# Mutations in an antibody Fv against 3-hydroxyacyl-ACP dehydratase

Target, bacterial 3-hydroxyacyl-ACP dehydratase: MSLVNKQITDLVKNNLEYHDKTLCTKIKFDKSFVGFSGHFPDNPVLPGVIMIKVMTVMYELFKEKKYRLAQIKQAKFIEPILNDAIVNFFITINSENDNIILQGKILKSEKIVSKISLVLQEKLL

Starting Fv, numbered sequentially along each chain: VH: QVQLQQSGAELVRPGASVTLSCKASGYTDTSYSIHWVKQTPVHGLEWIGTIEPIIDTIAYNQKFKGKAILTAGKSSSTAYMELRSLTSEDSAVYYCTGQASPLVYWGQGTLVTVSA VL: DVVMTQTPLSLPVSLGDQASISCRSSQSVYKKVLGSLLHWYLQKPGQSPNLLIYKASNRFSGVPDRFSGSGSGTDFTLKISRVEAEDLGVYFCSQSLHSPRTFGGGTKLEIK

Predicted complex (target, then binder):
């Protein structure tokens, strides 16, 4: 497991909650998080691929199974997420045939800062 | 101190519709979900569904899909539940509740009586 | 739907007695990352339900330490070490892991 994947898994576990087809977690990404890009060294910006990985890890921990990303149906990055921001991830879970649909809304200070929709499929062993 | 204040008792005829309201106050974190729960002597407590206005998420117990319609007014901090095509089986006390995975806050309940 | 079965349905007690209420779920309500999503509520006469215990064993804020919850998987117990008059009412267990969330049928704690 890569260092970034291990850090994401640990961060997600700390506050993972579930209610009524919605998973949520609260994460603070400090400057030590290895997933920050190097393009803004004084004010690191959380990459969109990290948000997608967080959503996937949330679902994998909940199901205790591994999934592959089959499709990104939507990815809107409305406002950048900087280091030390406290970020709430909400994913609503639906299934359609053998596809898992994750509808993600990422919040900072109760404002939606990203919307991401993913299609996942279970990995075969 | 979070409080959920529900609308008053309703006496309605079969076939009509009714809308119940639930006003939330006292939240210091404004991220909230409102759930609706039906209580009858025969079936006990039954979860109807939830609405999370900030993330625009609604989920229903399949048993109540089509019977109940959940909406919310974000600026008024009020959730609504419309019950459609009322029958005597819809006579119950209805609670609104909040927040997430345990239901922490409960309104006082609204009695709905469906009578010919 | 996950069925929540409570026993007993009625529990007559004298004040000061120990009381024990059982809740059994038709499926496990446990996830490794979430714990046991099993909660206990008390509905006092003429009132709405109130949260007592969440995630099997955690007392909600303001709940006296005479209340304790235990159990795992499918079998859960609520205990009251010394029943007081304010403890009388109907106790419900509930699971929130499986959609739809469901409740037990209730246990009425009442004076003999």
């Amino acid at each position: 497991m890569s260092l970034v994947n291990k850090q994401i898994t640990d961060l997600v576990k700390n506050n993972l909650e579930y209610h009524d087809k919605t998973l949520c977690t609260k994460i603070k990404f400090d400057k030590s998080f290895v997933g920050f890009s190097g393009h803004f060294p004084d004010n690191p910006v959380l990459p969109g691929v990290i948000m997608i990985k967080v959503m996937t890890v949330m679902y994998e921990l909940f199901k205790e199974k591994k999934y592959r990303l089959a499709q990104i149906k939507q990815a809107k990055f409305i406002e950048p997420i900087l280091n030390d921001a406290i970020v709430n991830f909400f994913i609503t879970i639906n299934s359609e045939n053998d596809n898992i649909i994750l509808q993600g809304k990422i919040l900072k200070s109760e404002k939606i800062v990203s919307k991401i929709s993913l299609v996942l499929q279970e990995k075969l062993l | 101190q979070v409080q959920l204040q529900q609308s008053g008792a309703e006496l309605v005829r079969p076939g009509a519709s009714v809308t119940l309201s639930c006003k939330a106050s006292g939240y210091t974190d404004t991220s909230y979900s409102i759930h609706w729960v039906k209580q009858t002597p025969v079936h006990g407590l039954e979860w109807i569904g939830t609405i999370e206005p900030i993330i625009d998420t609604i989920a229903y117990n399949q048993k109540f899909k089509g019977k109940a319609i959940l909406t919310a007014g974000k600026s008024s901090s009020t959730a609504y539940m419309e019950l459609r095509s009322l029958t005597s089986e819809d006579s119950a006390v209805y609670y609104c509740t909040g927040q997430a995975s345990p239901l922490v806050y409960w309104g006082q309940g609204t009695l709905v009586t469906v009578s010919a | 739907d996950v069925v929540m079965t409570q026993t007993p349905l009625s529990l007559p007690v004298s004040l000061g007695d120990q009381a024990s209420i059982s809740c059994r779920s038709s499926q496990s309500v446990y996830k490794k990352v979430l714990g046991s999503l099993l909660h206990w509520y008390l509905q006092k006469p003429g009132q709405s339900p109130n949260l007592l215990i969440y995630k099997a064993s955690n007392r909600f804020s303001g709940v006296p330490d005479r209340f304790s919850g235990s159990g795992s998987g499918t079998d859960f117990t609520l205990k009251i070490s010394r029943v007081e008059a304010e403890d009388l009412g109907v106790y419900f267990c509930s699971q929130s892991l499986h959609s739809p969330r469901t409740f037990g049928g209730g246990t009425k704690l009442e004076i003999k």

All structures and binding effects described here are computed, not measured.

## Mutant 1

Computationally, the Fv carrying heavy-chain T30V and E52W binds better than the starting design. In CDR-H1, Val30 rests against target Asn88 and Glu110, whereas threonine only grazes Glu110. In CDR-H2, Trp52 replaces a marginal contact with packing against target His19, Asp20 and Thr22. Added packing and less negative charge near Asp20 may both help. This mutant becomes the current lead.

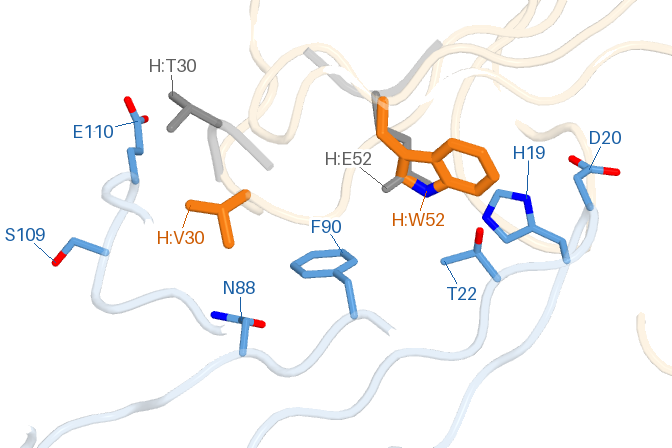
Heavy-chain T30V and E52W near target His19, Asp20, Asn88 and Glu110, with the earlier Fv overlaid on the new pose (old side chains gray, new orange, target blue). Only one of the repeated predictions is pictured each time, with dashes for its possible hydrogen bonds; the text follows the consensus of the predictions, so the two can differ.

## Mutant 2

If heavy-chain I55L and S101E are introduced, the current lead is predicted to remain the better binder. Leu55 keeps isoleucine's contacts with target Phe90, Lys105 and Leu107. Glu101 in CDR-H3 engages as little as serine does, but approaches target Glu17, suggesting charge repulsion. Heavy-chain His35 also loses its hydrogen bond to target Asp20.

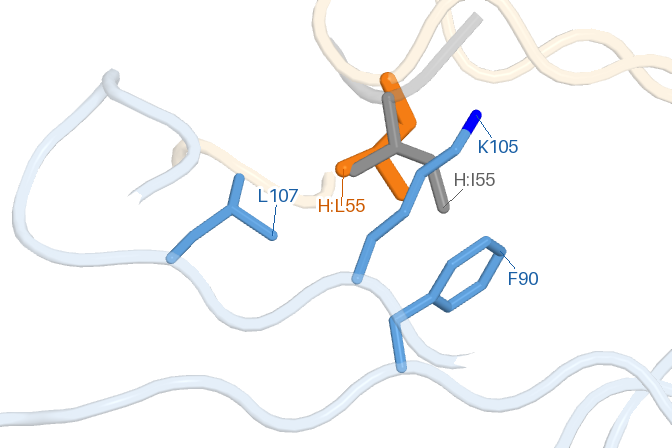
Heavy-chain I55L beside target Phe90, Lys105 and Leu107.

## Mutant 3

This mutant carries heavy-chain W52I and light-chain S99T, and roughly matches the current lead in modelled binding. Ile52 retains target His19 and Thr22 but releases Asp20. Thr99 in CDR-L3 stays against target Lys21 and adds a hydrogen bond to Tyr18. Gains and losses may cancel, and the lead is unchanged.

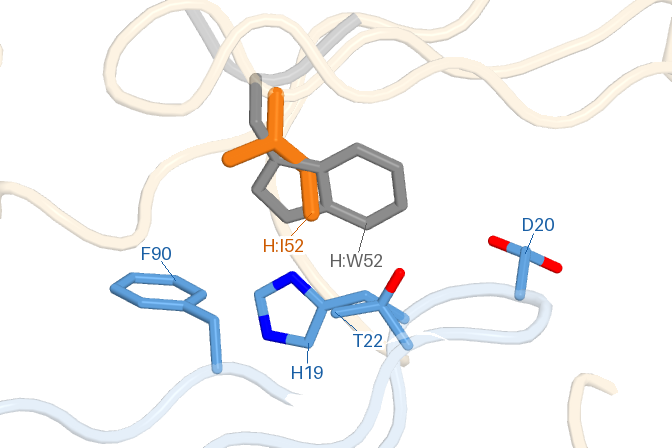
Heavy-chain W52I beside target His19, Asp20 and Thr22.

## Mutant 4

The mutations are heavy-chain Q99E and light-chain L37W, and their predicted effect on binding is destabilizing. Trp37 in CDR-L1 reaches target Glu17 and hydrogen-bonds to the backbone of Tyr18, which leucine only brushes, but light-chain Leu34 loses that tyrosine. Glu99, like glutamine, hardly engages target His19, so its charge may go uncompensated.

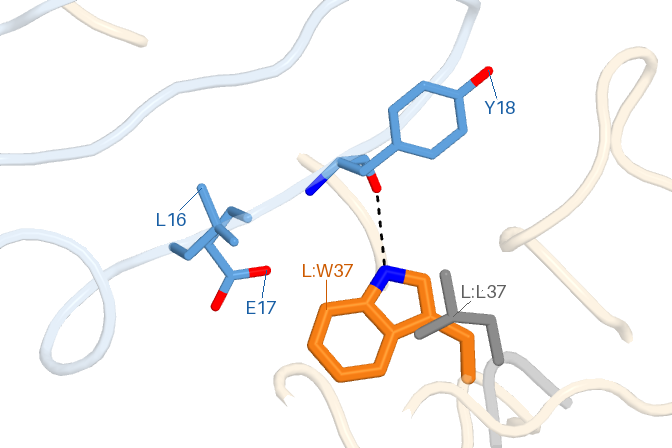
Light-chain L37W beside target Leu16, Glu17 and Tyr18.

## Mutant 5

In the computation, the Fv with heavy-chain D29N and S31G and light-chain L34H binds far worse than the current lead. Asn29 forfeits a salt bridge to target Lys26, and Gly31 largely gives up target Phe90. His34 keeps leucine's partners, target Leu16, Glu17, Tyr18 and Phe62, although a polar ring may suit this mostly hydrophobic patch poorly.

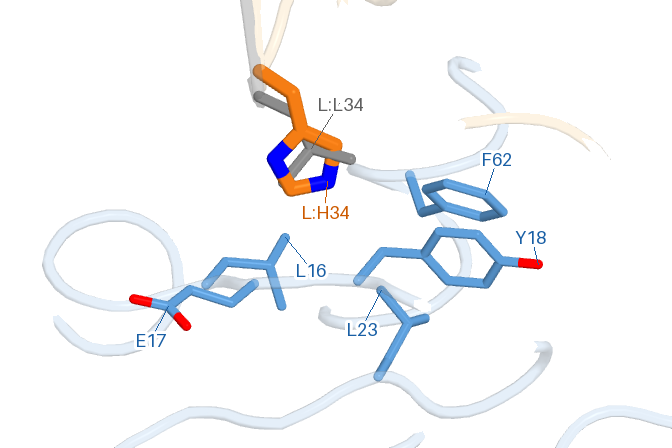
Light-chain L34H among target Leu16, Tyr18 and Phe62.

## Mutant 6

If heavy-chain S101K and light-chain S99V are made, the current lead is expected to be outperformed. Lys101 turns a marginal position into a salt bridge with target Glu17, while Val99 extends serine's packing from target Lys21 to Asp20 as well. Either charge pairing or fuller packing could be responsible. Both mutations are carried forward.

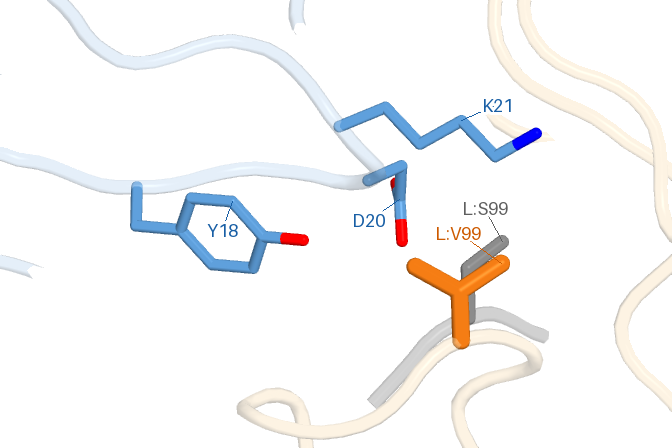
Light-chain S99V beside target Tyr18, Asp20 and Lys21.

## Mutant 7

This mutant carries light-chain L34F, L37A and V99T, and is predicted to underperform the current lead. Phe34 finds no partners beyond leucine's, and Ala37 loses a faint contact with target Tyr18. Thr99 trades packing against target Asp20 and Lys21 for a hydrogen bond to Tyr18, which apparently does not offset the losses.

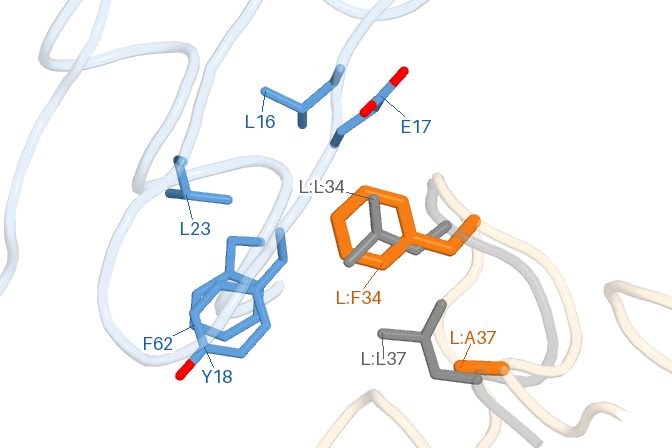
Light-chain L34F and L37A near target Leu16, Tyr18 and Phe62.

## Mutant 8

For heavy-chain V30I and S31Y with light-chain L97K, the computed effect on binding is strongly destabilizing. Both heavy-chain positions disengage, together abandoning target Asn88, Phe90, Leu107 and Glu110, perhaps because the larger pair cannot fit. Lys97 in CDR-L3 exchanges hydrophobic contact with target Phe62 for a backbone hydrogen bond to Tyr18.

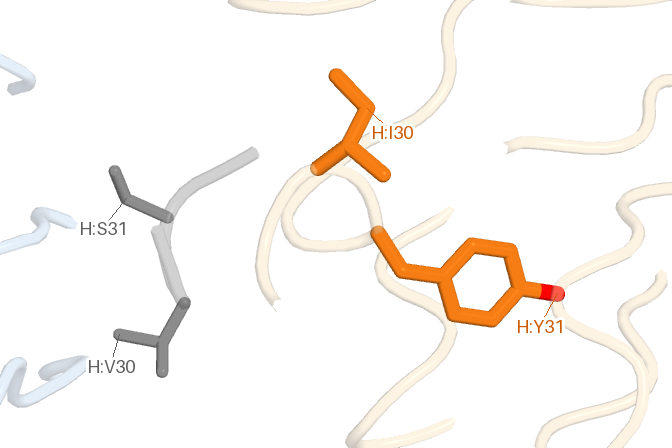
Heavy-chain V30I and S31Y, with the earlier Fv overlaid on the new pose and no target residue near enough to draw.

## Mutant 9

Computationally, the Fv carrying heavy-chain I55D and light-chain V33Y and L34W binds far worse than the current lead. It cannot be placed reliably on the target, so its contacts are unknown. In the lead, Ile55 covers target Phe90 and Leu107, while Val33 and Leu34 cover target Leu16, Leu61 and Phe62. Charge at the first hydrophobic patch or bulk at the second could be disruptive.

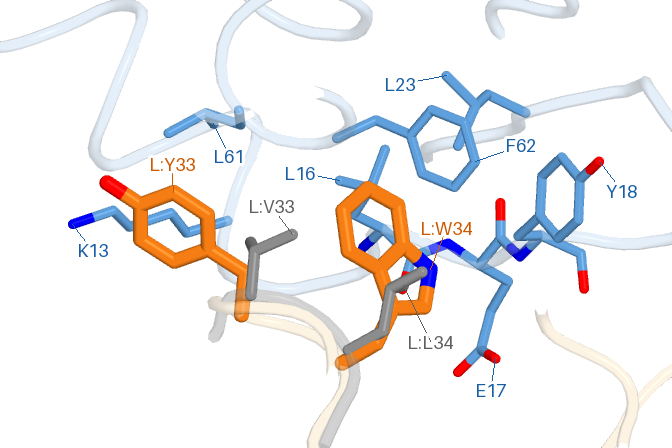
Light-chain V33Y and L34W, overlaid on the earlier design's pose, near target Lys13, Leu16, Leu61 and Phe62.

## Mutant 10

If heavy-chain W52I and P102S and light-chain L37F are introduced, the mutant is predicted to surpass the current lead. Phe37 settles against target Tyr18, which leucine only skims, plausibly a favorable aromatic pairing. Of tryptophan's partners, Ile52 keeps only target Thr22, and position 102 has no stable contact before or after. Heavy-chain Ser33 gains a hydrogen bond to target His19, although heavy-chain Lys101 loses its salt bridge. All three mutations are kept, with their separate contributions unresolved.

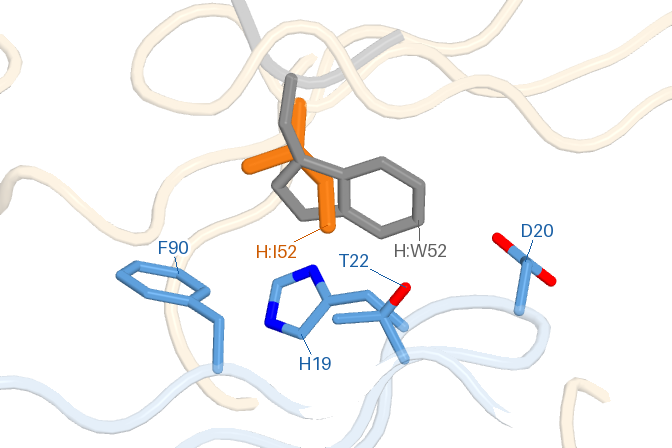
Heavy-chain W52I near target His19, Asp20, Thr22 and Phe90.

## Mutant 11

Here the Fv carries heavy-chain S31T and Q99L and light-chain K31R, and falls below the current lead in predicted binding. Heavy-chain Thr31 still meets target Phe90, and light-chain Arg31 still holds target Phe62 near the like-charged Lys63. Leu99 loses glutamine's contact with target His19, and heavy-chain Ser33 releases it too, which may explain the decline.

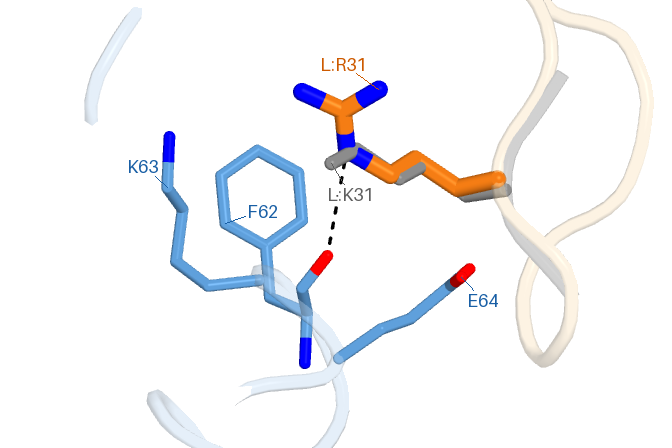
Light-chain K31R beside target Phe62, Lys63 and Glu64.

## Mutant 12

The mutations are heavy-chain S31T and S33G, and the prediction is destabilized binding. Thr31 preserves the contact with target Phe90, but Gly33 loses both packing and a hydrogen bond to target His19. The missing hydroxyl is a plausible cause, although S31T, shared with the previous mutant, may contribute.

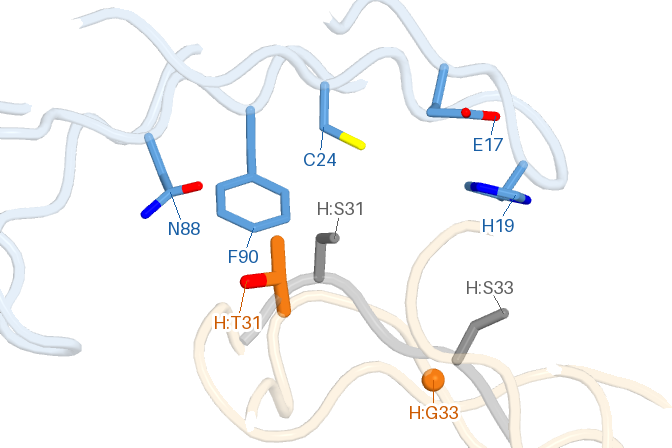
Heavy-chain S31T and S33G near target His19 and Phe90.

## Mutant 13

By computation, the Fv with light-chain V99N and R101N binds far worse than the current lead. Both asparagines merely graze target Asp20, so valine's packing against Asp20 and Lys21 and arginine's salt bridge to Asp20 disappear. This suggests that the enclosed carboxylate benefits from a positive partner.

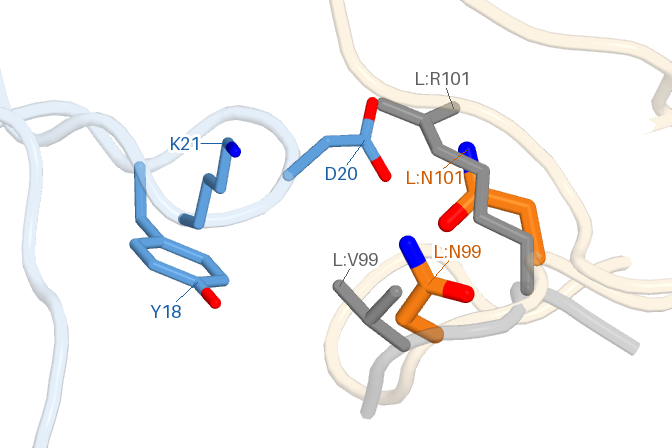
Light-chain V99N and R101N near target Tyr18, Asp20 and Lys21.

## Mutant 14

If heavy-chain S31Y and light-chain K32Y are made, the current lead is expected to stay ahead. Tyr31 reaches beyond target Phe90 to Glu17 and Cys24. Tyr32 keeps the backbone hydrogen bond to target Glu64 and adds packing there. Heavy-chain Val30 loses target Asn88, but the contacts, mostly gains, do not readily explain the result.

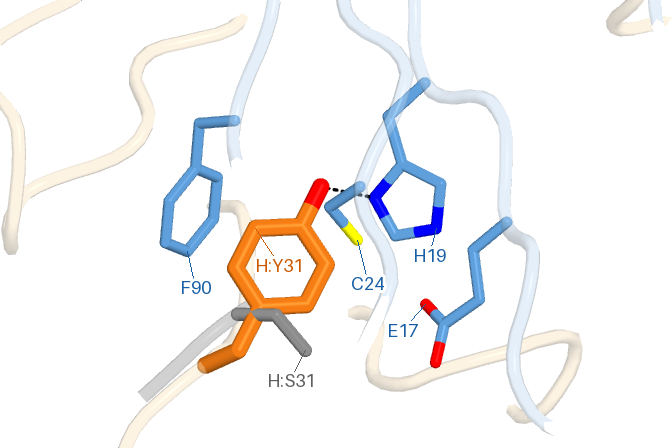
Heavy-chain S31Y beside target Glu17, Cys24 and Phe90.

## Mutant 15

This mutant carries heavy-chain S33Q and light-chain S96A, and about equals the current lead in predicted binding. Gln33 reproduces serine's hydrogen bond and packing with target His19, suggesting that either polar side chain serves. Ala96 sacrifices only glancing contacts with target Tyr18 and Asp20. Neither mutation is kept.

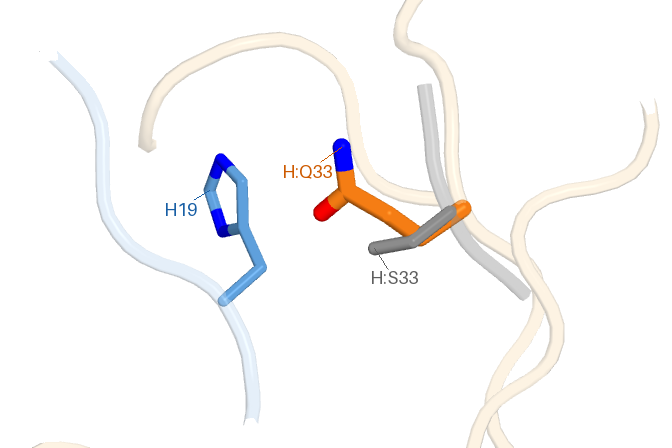
Heavy-chain S33Q beside target His19.

## Mutant 16

For heavy-chain S31A and light-chain S96T, the computed effect on binding is about neutral. Ala31 lies against target Phe90 as serine does, so the hydroxyl appears dispensable. Thr96 remains at the fringe of target Tyr18 and Asp20. The current lead stands.

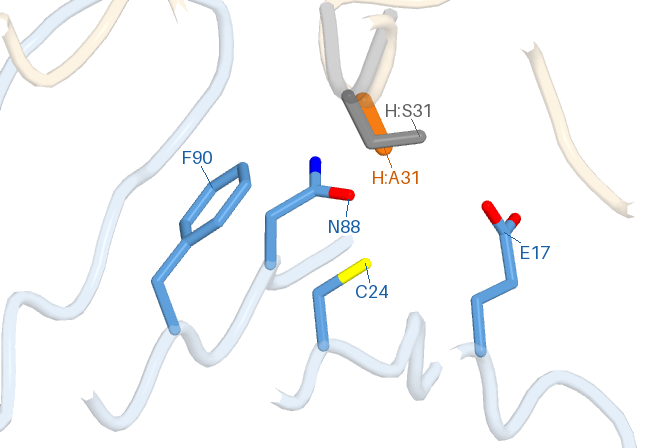
Heavy-chain S31A near target Cys24, Asn88 and Phe90.

## Final design and the target's preferences

Mutant 10 is the best design and is predicted to bind far better than the start, with a confidently modelled interface. It carries heavy-chain T30V, E52I, S101K and P102S, and light-chain L37F and S99V.

Final Fv: VH: QVQLQQSGAELVRPGASVTLSCKASGYTDVSYSIHWVKQTPVHGLEWIGTIIPIIDTIAYNQKFKGKAILTAGKSSSTAYMELRSLTSEDSAVYYCTGQAKSLVYWGQGTLVTVSA VL: DVVMTQTPLSLPVSLGDQASISCRSSQSVYKKVLGSFLHWYLQKPGQSPNLLIYKASNRFSGVPDRFSGSGSGTDFTLKISRVEAEDLGVYFCSQSLHVPRTFGGGTKLEIK

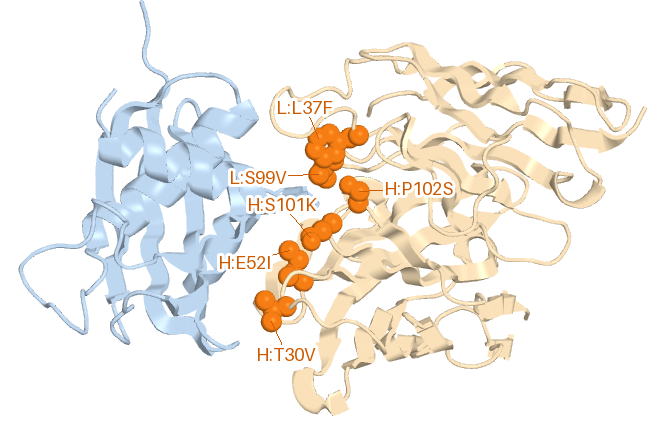
The final complex, with the target pale blue, the Fv pale orange and side chains that differ from the start as orange spheres.

The predictions favor a polar center between two hydrophobic patches. At the center, target Asp20 takes a salt bridge from light-chain Arg101, hydrogen bonds from heavy-chain His35 and Thr50, and packing from light-chain Val99. Target His19 suits a hydrogen-bonding serine or glutamine at heavy-chain position 33, supported by heavy-chain Gln99. Near target Glu17, lysine appears preferable to glutamate at heavy-chain position 101.

The target patch around Phe90 and Leu107 favors aliphatic side chains at heavy-chain positions 30, 54 and 55, with a small serine or alanine at 31. Nearby, heavy-chain position 52 accepts isoleucine or tryptophan against target Thr22. The target patch of Leu16, Tyr18, Leu61 and Phe62 favors aliphatic side chains at light-chain positions 33, 34 and 97, and phenylalanine at 37.

The predictions disfavor removing the partners of target His19 and Asp20, replacing those aliphatic side chains with polar or charged ones, and placing large aromatics at heavy-chain position 31 or light-chain positions 32 to 34. Because every mutant combines mutations, each single-position preference remains an inference.